# A minibinder against tubulin-specific chaperone A

The target, tubulin-specific chaperone A from Schizosaccharomyces: MSNTVRSLVIKTNVVKRIIKDVELAHIDINEAEKRVQSKIDNGEDSAEIEHQKFVLKKHLEALPDALVRLRNATNDLESISSDSAYEGTPELEQANEYLEKAKEVIEKEQTNFPTNGYH

The starting design, a 68-residue minibinder: SEERLREALRRAARLLPPEDQAVMDEEGVDPDDDEAVAAASEEAIQRALDAGDGDPEQILFAFLRRLQ

Predicted structure:
Amino acid sequence: MSNTVRSLVIKTNVVKRIIKDVELAHIDINEAEKRVQSKIDNGEDSAEIEHQKFVLKKHLEALPDALVRLRNATNDLESISSDSAYEGTPELEQANEYLEKAKEVIEKEQTNFPTNGYH
Amino acid sequence: SEERLREALRRAARLLPPEDQAVMDEEGVDPDDDEAVAAASEEAIQRALDAGDGDPEQILFAFLRRLQ
């Protein structure tokens, strides 16, 4: 695989993985919330509950971090995809598919996290 | 089990700081290749642990306890 095509495959895989990370982040948050509450309800050890709260906090932080990663990876992939050397390749077709999916994910998540550029 | 260990490693790696995840991203691992993802995840966690950051250890420990 040429360096040019390899770069396209690598960047497409990055976008694909981050889309999956966003999907899984929602599931992980829900599971972590339930796990913390269940352990509280069962009267489990406070050190264990604190560990699970720490994990929940990390899951909550991971979602906006993943969206920043997704925006950056999408921009990188879009930038290299314009090279005419890729025209007609299955690698470009896949890149375009994931560019479209990524933009949809970003748009959906932005409606849940409104941007405020003014303080 | 080995499958549960792989899952714990993958989940813990997703909670690493964005800079560490960006390093894994640039490797271009196929996200559908469970063994490759687990291997990359383990390497990222090990790098964080070697740097003396306790957060990856606490996260991994929490997931590994679920294997019991």
């Amino acid at each position: 695989m040429s360096n040019t095509v390899r770069s396209l495959v690598i960047k497409t895989n990055v976008v694909k993985r981050i889309i999956k990370d966003v999907e899984l982040a929602h599931i992980d948050i829900n599971e972590a919330e339930k796990r913390v509450q269940s352990k509280i309800d069962n009267g489990e050890d406070s050190a264990e509950i604190e560990h699970q709260k720490f994990v929940l906090k990390k899951h909550l932080e991971a979602l906006p971090d993943a969206l920043v990663r997704l925006r950056n990876a999408t921009n990188d992939l879009e930038s290299i995809s314009s090279d005419s050397a890729y025209e007609g390749t299955p690698e470009l077709e896949q890149a375009n598919e994931y560019l479209e999916k990524a933009k949809e994910v970003i748009e959906k998540e932005q409606t849940n996290f409104p941007t405020n550029g003014y303080h | 089990s080995e499958e549960r260990l792989r899952e714990a490693l993958r989940r813990a790696a997703r909670l690493l700081p964005p800079e560490d995840q960006a390093v894994m991203d640039e490797e271009g691992v196929d996200p559908d290749d469970d063994e490759a993802v687990a291997a990359a995840s383990e390497e990222a966690i090990q790098r964080a642990l070697d740097a003396g950051d306790g957060d990856p250890e606490q996260i991994l420990f929490a997931f590994l306890r679920r294997l019991q």

All structures were computed, and so was every judgement of whether an edit helped or hurt binding; nothing was measured.

The site was helical and highly charged. In the starting model, the binder's helix 2 and the following loop lay against a largely basic stretch of the target that included Lys16, Arg17 and Arg69. Binder helix 1 offered arginines to target Asp28 and Glu31, and rested Leu15 on target Lys58 and His59. Binder helix 4 ran past target Phe54 and Lys58 toward Arg35.

## Helix 4 and the Phe54 face

Design 1 combined A22E, D50E and D55E, and came out ahead of the starting design in the prediction. Binder Glu55, on helix 4, kept the aspartate's packing on target Phe54 and its salt bridge to Lys58. Binder Glu22, on helix 2, newly grazed target Arg69, while position 50 on helix 3 stayed clear of the target. Glutamate generally suits helices better than aspartate, which may have helped, but no single edit could be credited. All three were carried forward.

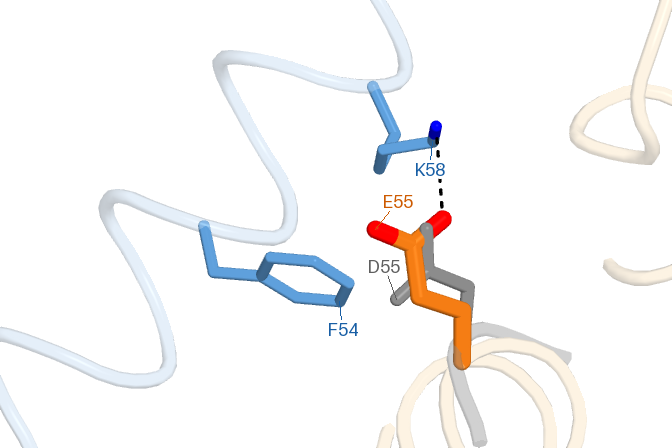
D55E beside target Phe54 and Lys58, with the old side chain in gray, the new one in orange and target residues in blue. These views use one predicted model apiece and draw its polar contacts as dashes; the description keeps to bonds found in a majority of the models.

With F63E in design 2, predicted affinity rose over the running best. Both side chains at this helix 4 position only brushed target His59. Elsewhere, binder Gln21 gained a hydrogen bond to target Arg17, and binder Arg14 stopped packing on target Asp21. An acid may suit the nearby basic residues of the target, although the direct contacts did not explain the gain. This became the running best.

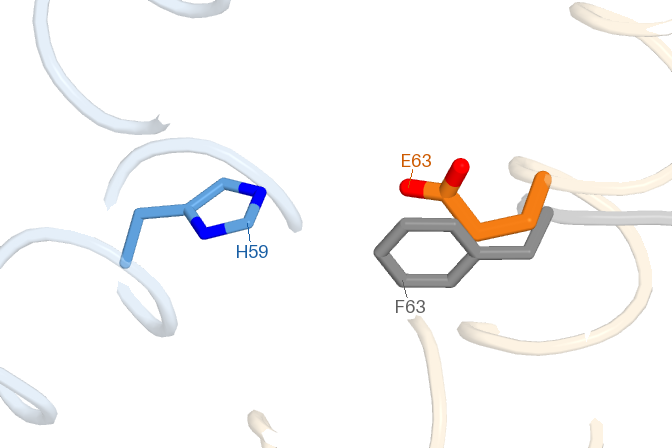
F63E near target His59.

## The loop and the surrounding helices

Design 3 carried R11N, D30M and I59L, and scored far below the running best. No reliable bound arrangement emerged. Binder Arg11 on helix 1 had formed salt bridges with target Asp28 and Glu31, loop residue Asp30 had paired with target Lys16, and Ile59 on helix 4 had packed on target Phe54 and Lys58. Removing the two charges was a plausible cause, though neither was tested alone.

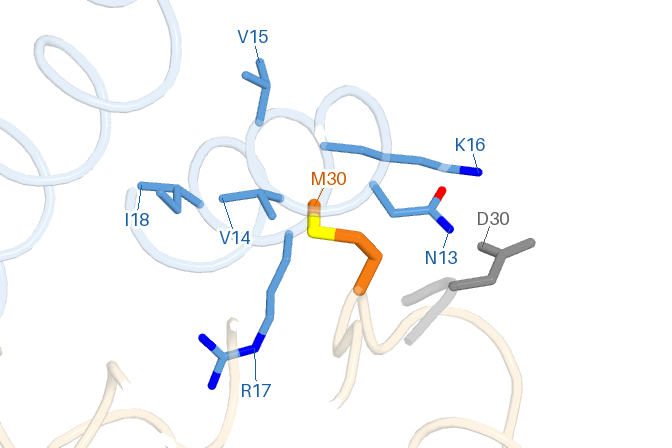
D30M laid onto the earlier design's pose, near target Asn13, Lys16 and Arg17.

E42Q, in design 4, came out behind in the prediction and was dropped. Neither residue at this helix 3 position held a lasting contact with the target, so the interface offered no explanation.

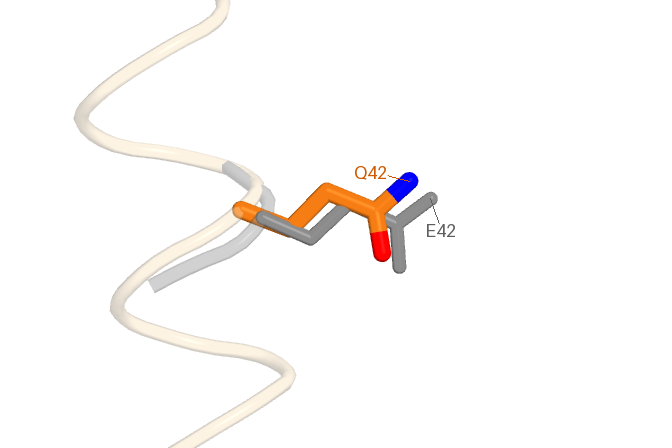
E42Q, with no target residue close enough to be drawn.

Design 5 made D25M, D30E and E55D, and predicted affinity fell sharply, with no dependable model of the complex. Binder Asp25 on helix 2 had bridged target Arg17 and Arg69 while packing on Val14 and Ile18. Methionine could offer packing but no charge, a likely liability between arginines. The other edits changed the reach of the binder acids paired with target Lys16 and Lys58, and may have contributed.

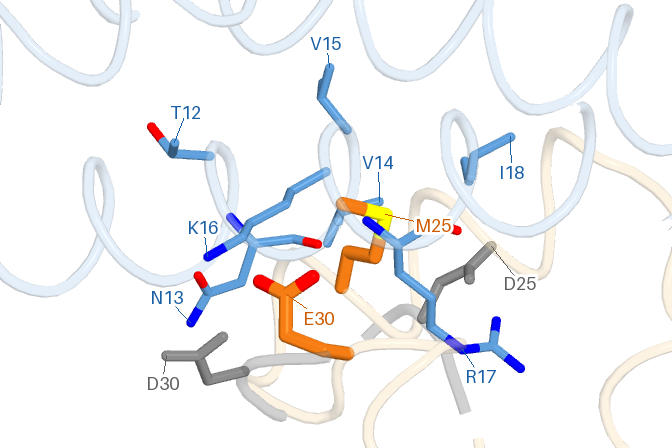
D25M and D30E laid onto the earlier design's pose, near target Val14, Lys16, Arg17 and Ile18.

## The Arg35 edge and helix 1

Design 6, with R66Y alone, scored below the running best. Binder Arg66 on helix 4 had packed on target Arg35 despite their like charges, and tyrosine kept the packing without the repulsion. Binder Glu63 also gained a salt bridge to target Arg35 and a hydrogen bond to His59, though binder Gln21 lost its bond to target Arg17. These mostly attractive changes did not account for the result.

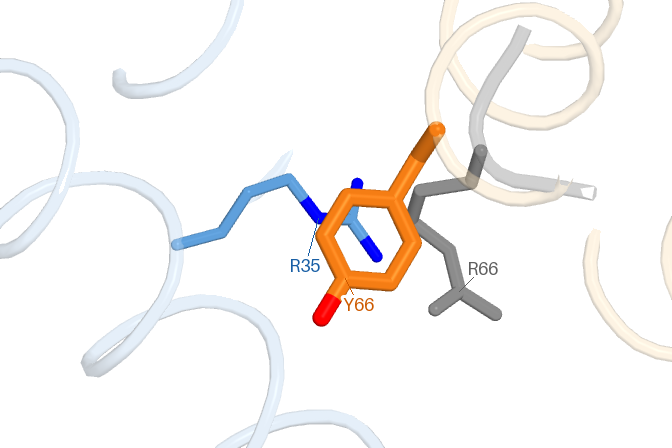
R66Y against target Arg35.

Pairing D32E with R66Y put design 7 far behind in the prediction. In the binder's loop, Glu32 merely packed on target Lys16, where aspartate had made a salt bridge. Binder Tyr66 reached target Arg35, Lys39 and Gln52, hydrogen bonding to the lysine. Meanwhile, packing was lost between binder Leu15 and target His59, binder Pro18 and target Asp65, and binder Gln21 and target Arg69. Comparison with design 6 suggested that lengthening the loop's acid added to the cost, perhaps by shifting the binder.

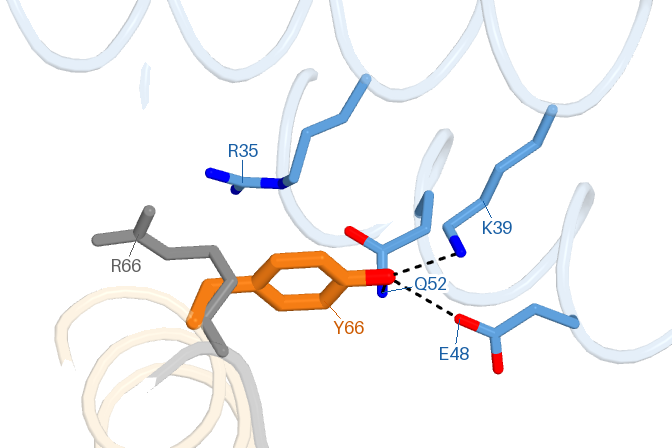
R66Y among target Arg35, Lys39, Glu48 and Gln52.

L15M, D32N and E55D together left design 8 scoring far below the running best, without a trustworthy pose. The edits replaced the helix 1 leucine that lay on target Lys58 and His59, neutralized a loop partner of target Lys16, and shortened the helix 4 acid beside target Phe54. Their effects could not be separated.

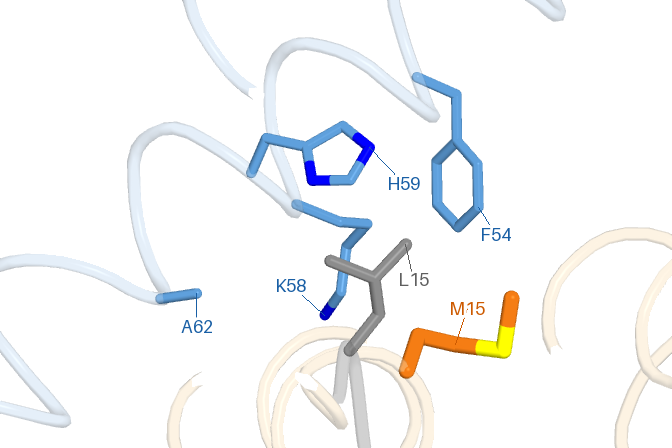
L15M laid onto the earlier design's pose, near target Phe54, Lys58, His59 and Ala62.

Design 9 made only L15Y, and predicted affinity fell steeply. The tyrosine stayed on target His59 and hydrogen bonded to Asp28, but gave up leucine's packing on Lys58. Binder Arg11 lost its salt bridge to target Glu31, while binder Pro18 and Asp25 came off target Asp65 and Ile18, respectively. The ring was probably too bulky to let its neighbours sit as before.

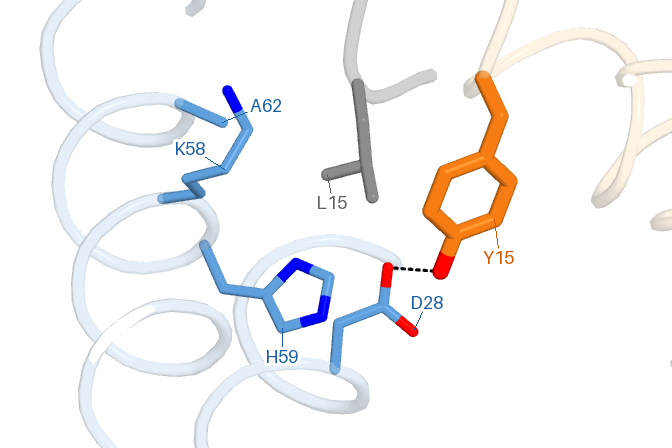
L15Y among target Asp28, Lys58, His59 and Ala62.

## Helices 4 and 2

The charge reversal E55K placed design 10 behind the running best in the prediction. Binder Glu55 had packed on target Phe54 and paired with Lys58, whereas lysine held no stable contact. Repulsion from target Lys58 was a reasonable explanation.

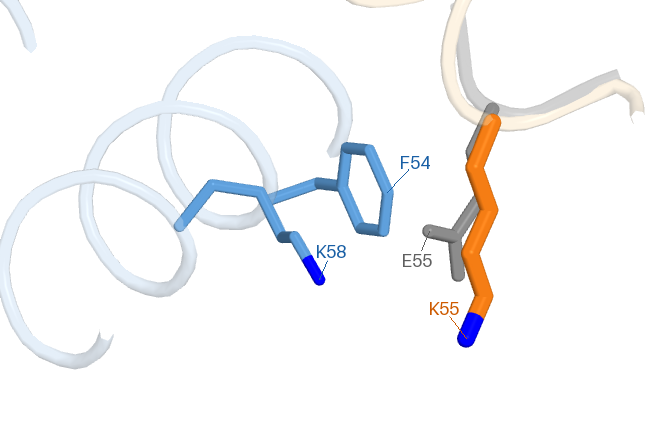
E55K near target Phe54 and Lys58.

Design 11 joined I59L with A62S and scored above the running best. On helix 4, binder Leu59 kept isoleucine's packing on target Phe54 and Lys58 and added Val55. Binder Ser62 hydrogen bonded to target His51, which alanine had only skimmed. A closer hydrophobic fit and a small polar partner for the histidine could each have helped. Both edits were kept, and the result suggested that I59L had not been the main trouble in design 3.

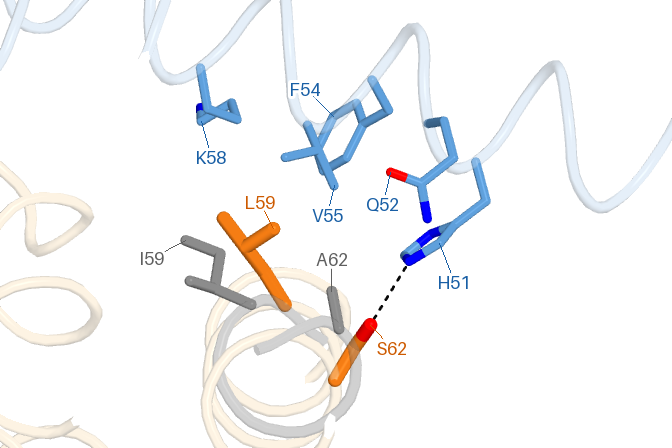
I59L and A62S facing target His51, Phe54, Val55 and Lys58.

With Q21F, D32Q and R66K in design 12, predicted affinity fell a long way, and the binder could not be placed with confidence. Binder Gln21 on helix 2 had hydrogen bonded to target Arg17 and packed on Arg69. Phenylalanine could not make that bond, and glutamine at loop position 32 had no charge for target Lys16. Either loss might have mattered, as might the lysine substituted opposite target Arg35.

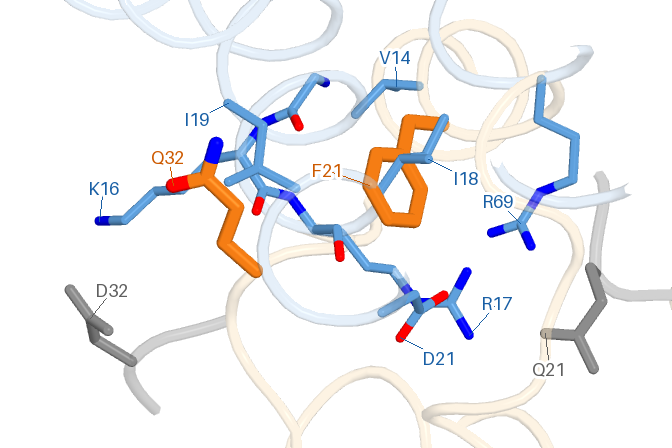
Q21F and D32Q laid onto the earlier design's pose, near target Lys16, Arg17 and Arg69.

Design 13 introduced P18K and E22D on helix 2 and came out behind in the prediction. Binder Pro18 had packed on target Asp65, but lysine formed no lasting contact despite its complementary charge. Binder Asp22 grazed target Arg69 as glutamate had. Losing the proline's packing or rigidity was a possible cause.

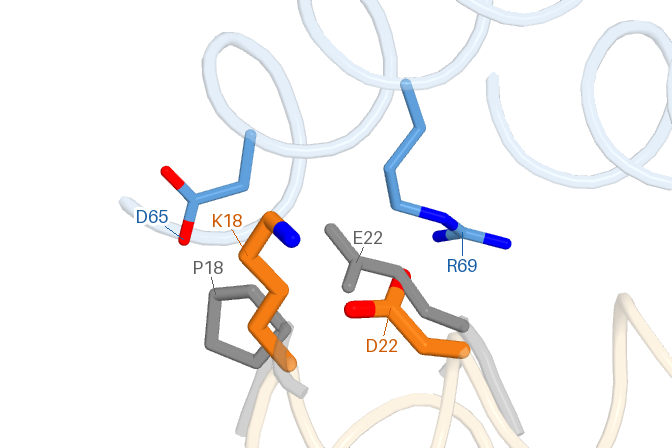
P18K and E22D near target Asp65 and Arg69.

D20Y, A44I and L59F, in design 14, scored below the running best. Binder positions 20 and 44, on helices 2 and 3, stayed off the target. Binder Phe59 packed on target Phe54, Val55 and Lys58, so its larger ring found no new partner. Binder Met24 gained packing on target Arg17, while binder Asp25 drew away from target Ile18 and Asp21. No contact change clearly explained the decline.

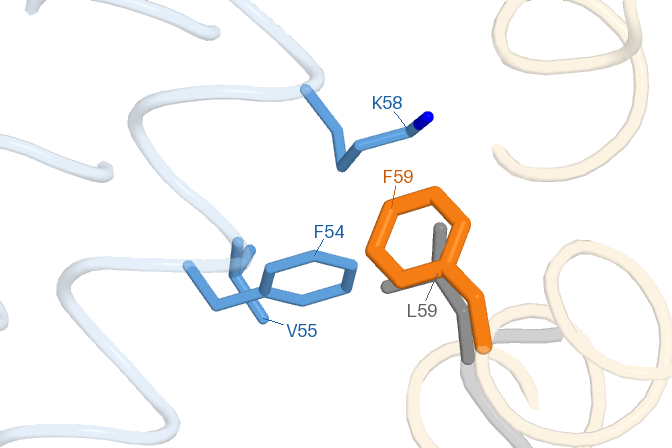
L59F against target Phe54, Val55 and Lys58.

## The loop and the flanks of the site

Design 15 brought in E22W and D32W, and predicted affinity fell heavily, leaving no convincing pose. Bulky rings replaced the binder acids that had grazed target Arg69 and paired with target Lys16. They probably suited this basic surface poorly, though their shares of the loss were unknown.

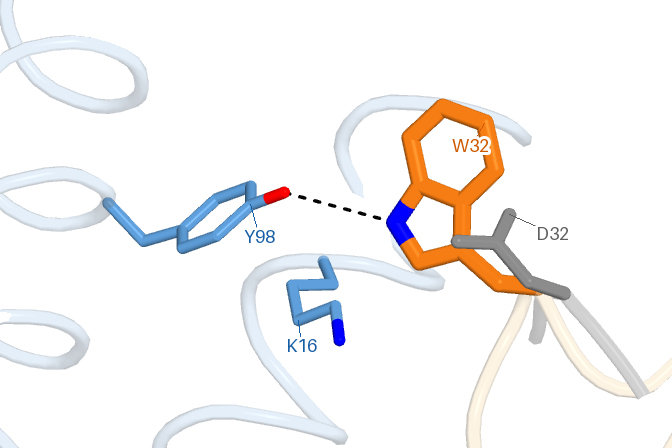
D32W with target Lys16 and Tyr98.

E63V put design 16 far behind in the prediction. In the running best, binder Glu63 packed on target Val55. The shorter valine lost touch with the target, and a new salt bridge from binder Arg65 to target Glu48 did not compensate. Together with design 2, this suggested that the position preferred a long acidic side chain to a hydrophobic one.

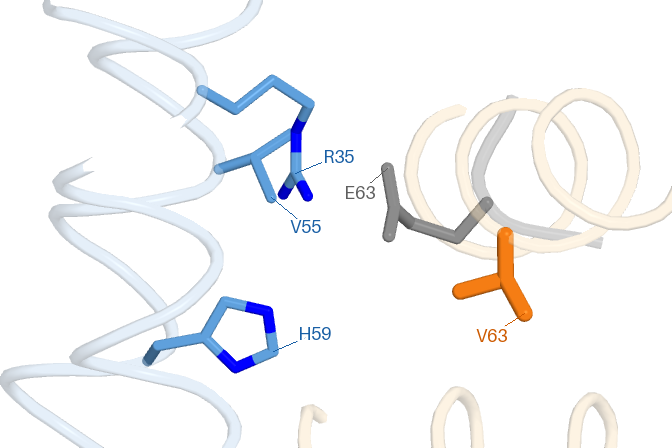
E63V near target Arg35, Val55 and His59.

Design 17 applied R66Y to the current running best and scored far below it. Tyrosine again packed on target Arg35, and binder Arg65 paired with target Glu48. However, binder Leu59 and Glu63 both came off target Val55, and binder Arg11 moved near the like charge of target Arg35. Disturbed packing along helix 4 may explain the larger penalty than in design 6.

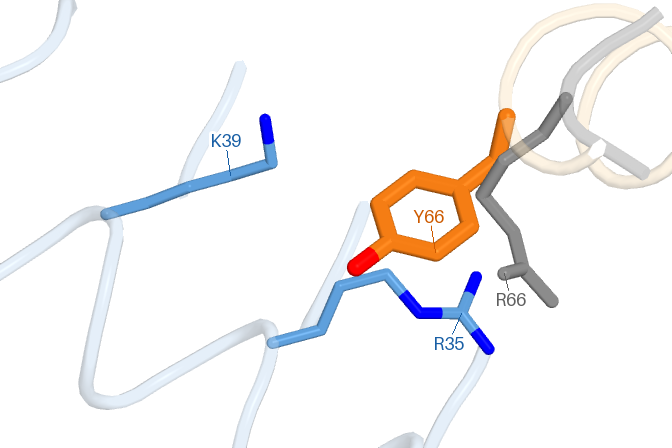
R66Y near target Arg35 and Lys39.

With V29P in design 18, predicted affinity fell markedly. Binder Val29 in the loop had only brushed target Asn13, and the proline variant made a backbone hydrogen bond to target Arg17. But binder Gly28 lost its backbone bond to target Asn13, and binder Glu63 left target Val55. Proline's constrained backbone may have reshaped the loop.

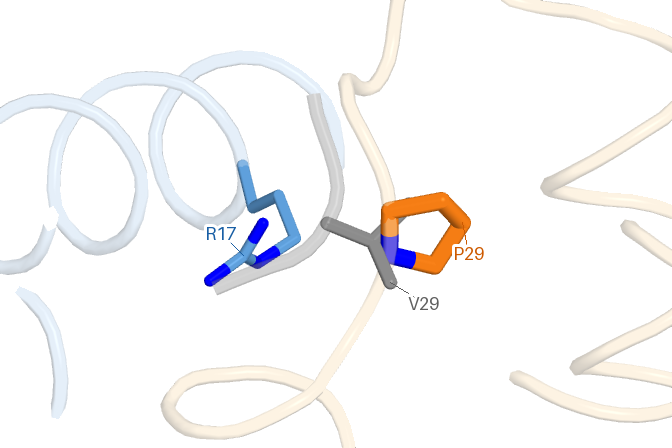
V29P beside target Arg17.

Design 19 combined L15W and V29A and came out far behind in the prediction. Binder Trp15 packed on target Lys58, His59 and now Ala62, while Ala29 skimmed target Asn13 as valine had. Despite some added packing elsewhere, binder Arg11, Pro18 and Asp25 lost the same contacts as with L15Y. That echo pointed to bulk at position 15, although V29A may have contributed.

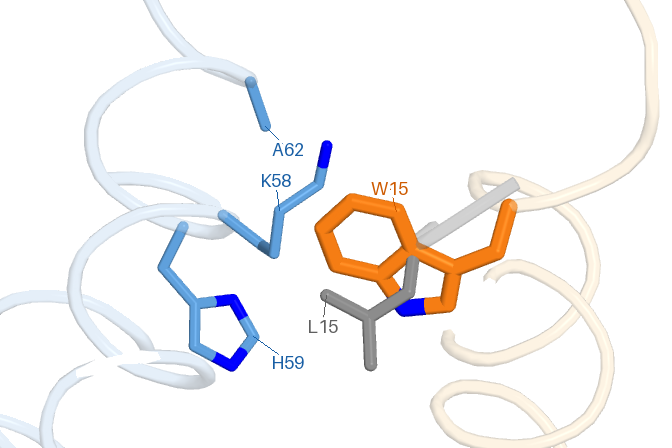
L15W against target Lys58, His59 and Ala62.

## The whole interface

The overall best was design 11, carrying A22E, D50E, D55E, I59L, A62S and F63E. It scored far above the starting design, with a confidently predicted interface.

Its sequence: SEERLREALRRAARLLPPEDQEVMDEEGVDPDDDEAVAAASEEAIQRALEAGDGEPEQLLFSELRRLQ

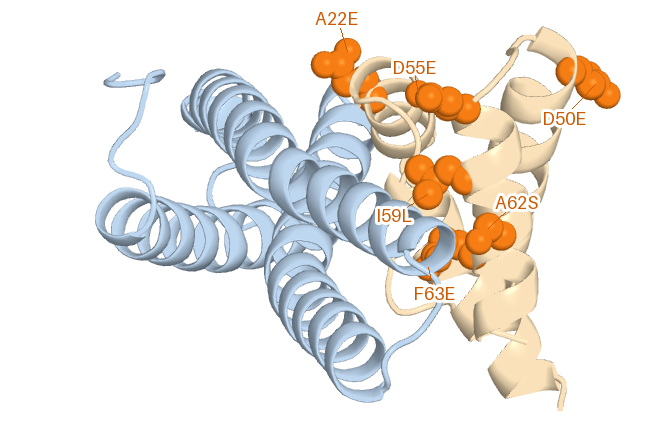
The final complex, with the target in pale blue, the binder in pale orange and side chains that differ from the start as orange spheres.

The predictions favored binder acids against the target's basic stretch: Asp25 between target Arg17 and Arg69, and Asp30 and Asp32 at target Lys16. Binder Gln21 and the backbone of Gly28 added hydrogen bonds to target Arg17 and Asn13. On helix 1, the favored design kept Arg11 and Arg14 for the target's acidic patch around Asp28, and Leu15 for target Lys58 and His59. Support for many of these positions came from combined edits or modelled contacts alone.

On helix 4, the predictions favored Leu59 against target Phe54, Val55 and Lys58, a small hydrogen-bonding Ser62 at target His51, and glutamates at binder positions 55 and 63. Glu55 still packed on target Phe54 in the final model, though its salt bridge was gone.

They disfavored large aromatics at binder position 15, proline at 29, lysine at 55, valine at 63 and tyrosine at 66, and every design that replaced Asp32 scored far lower. Extra contacts at an edited residue repeatedly failed to pay when established contacts elsewhere were lost.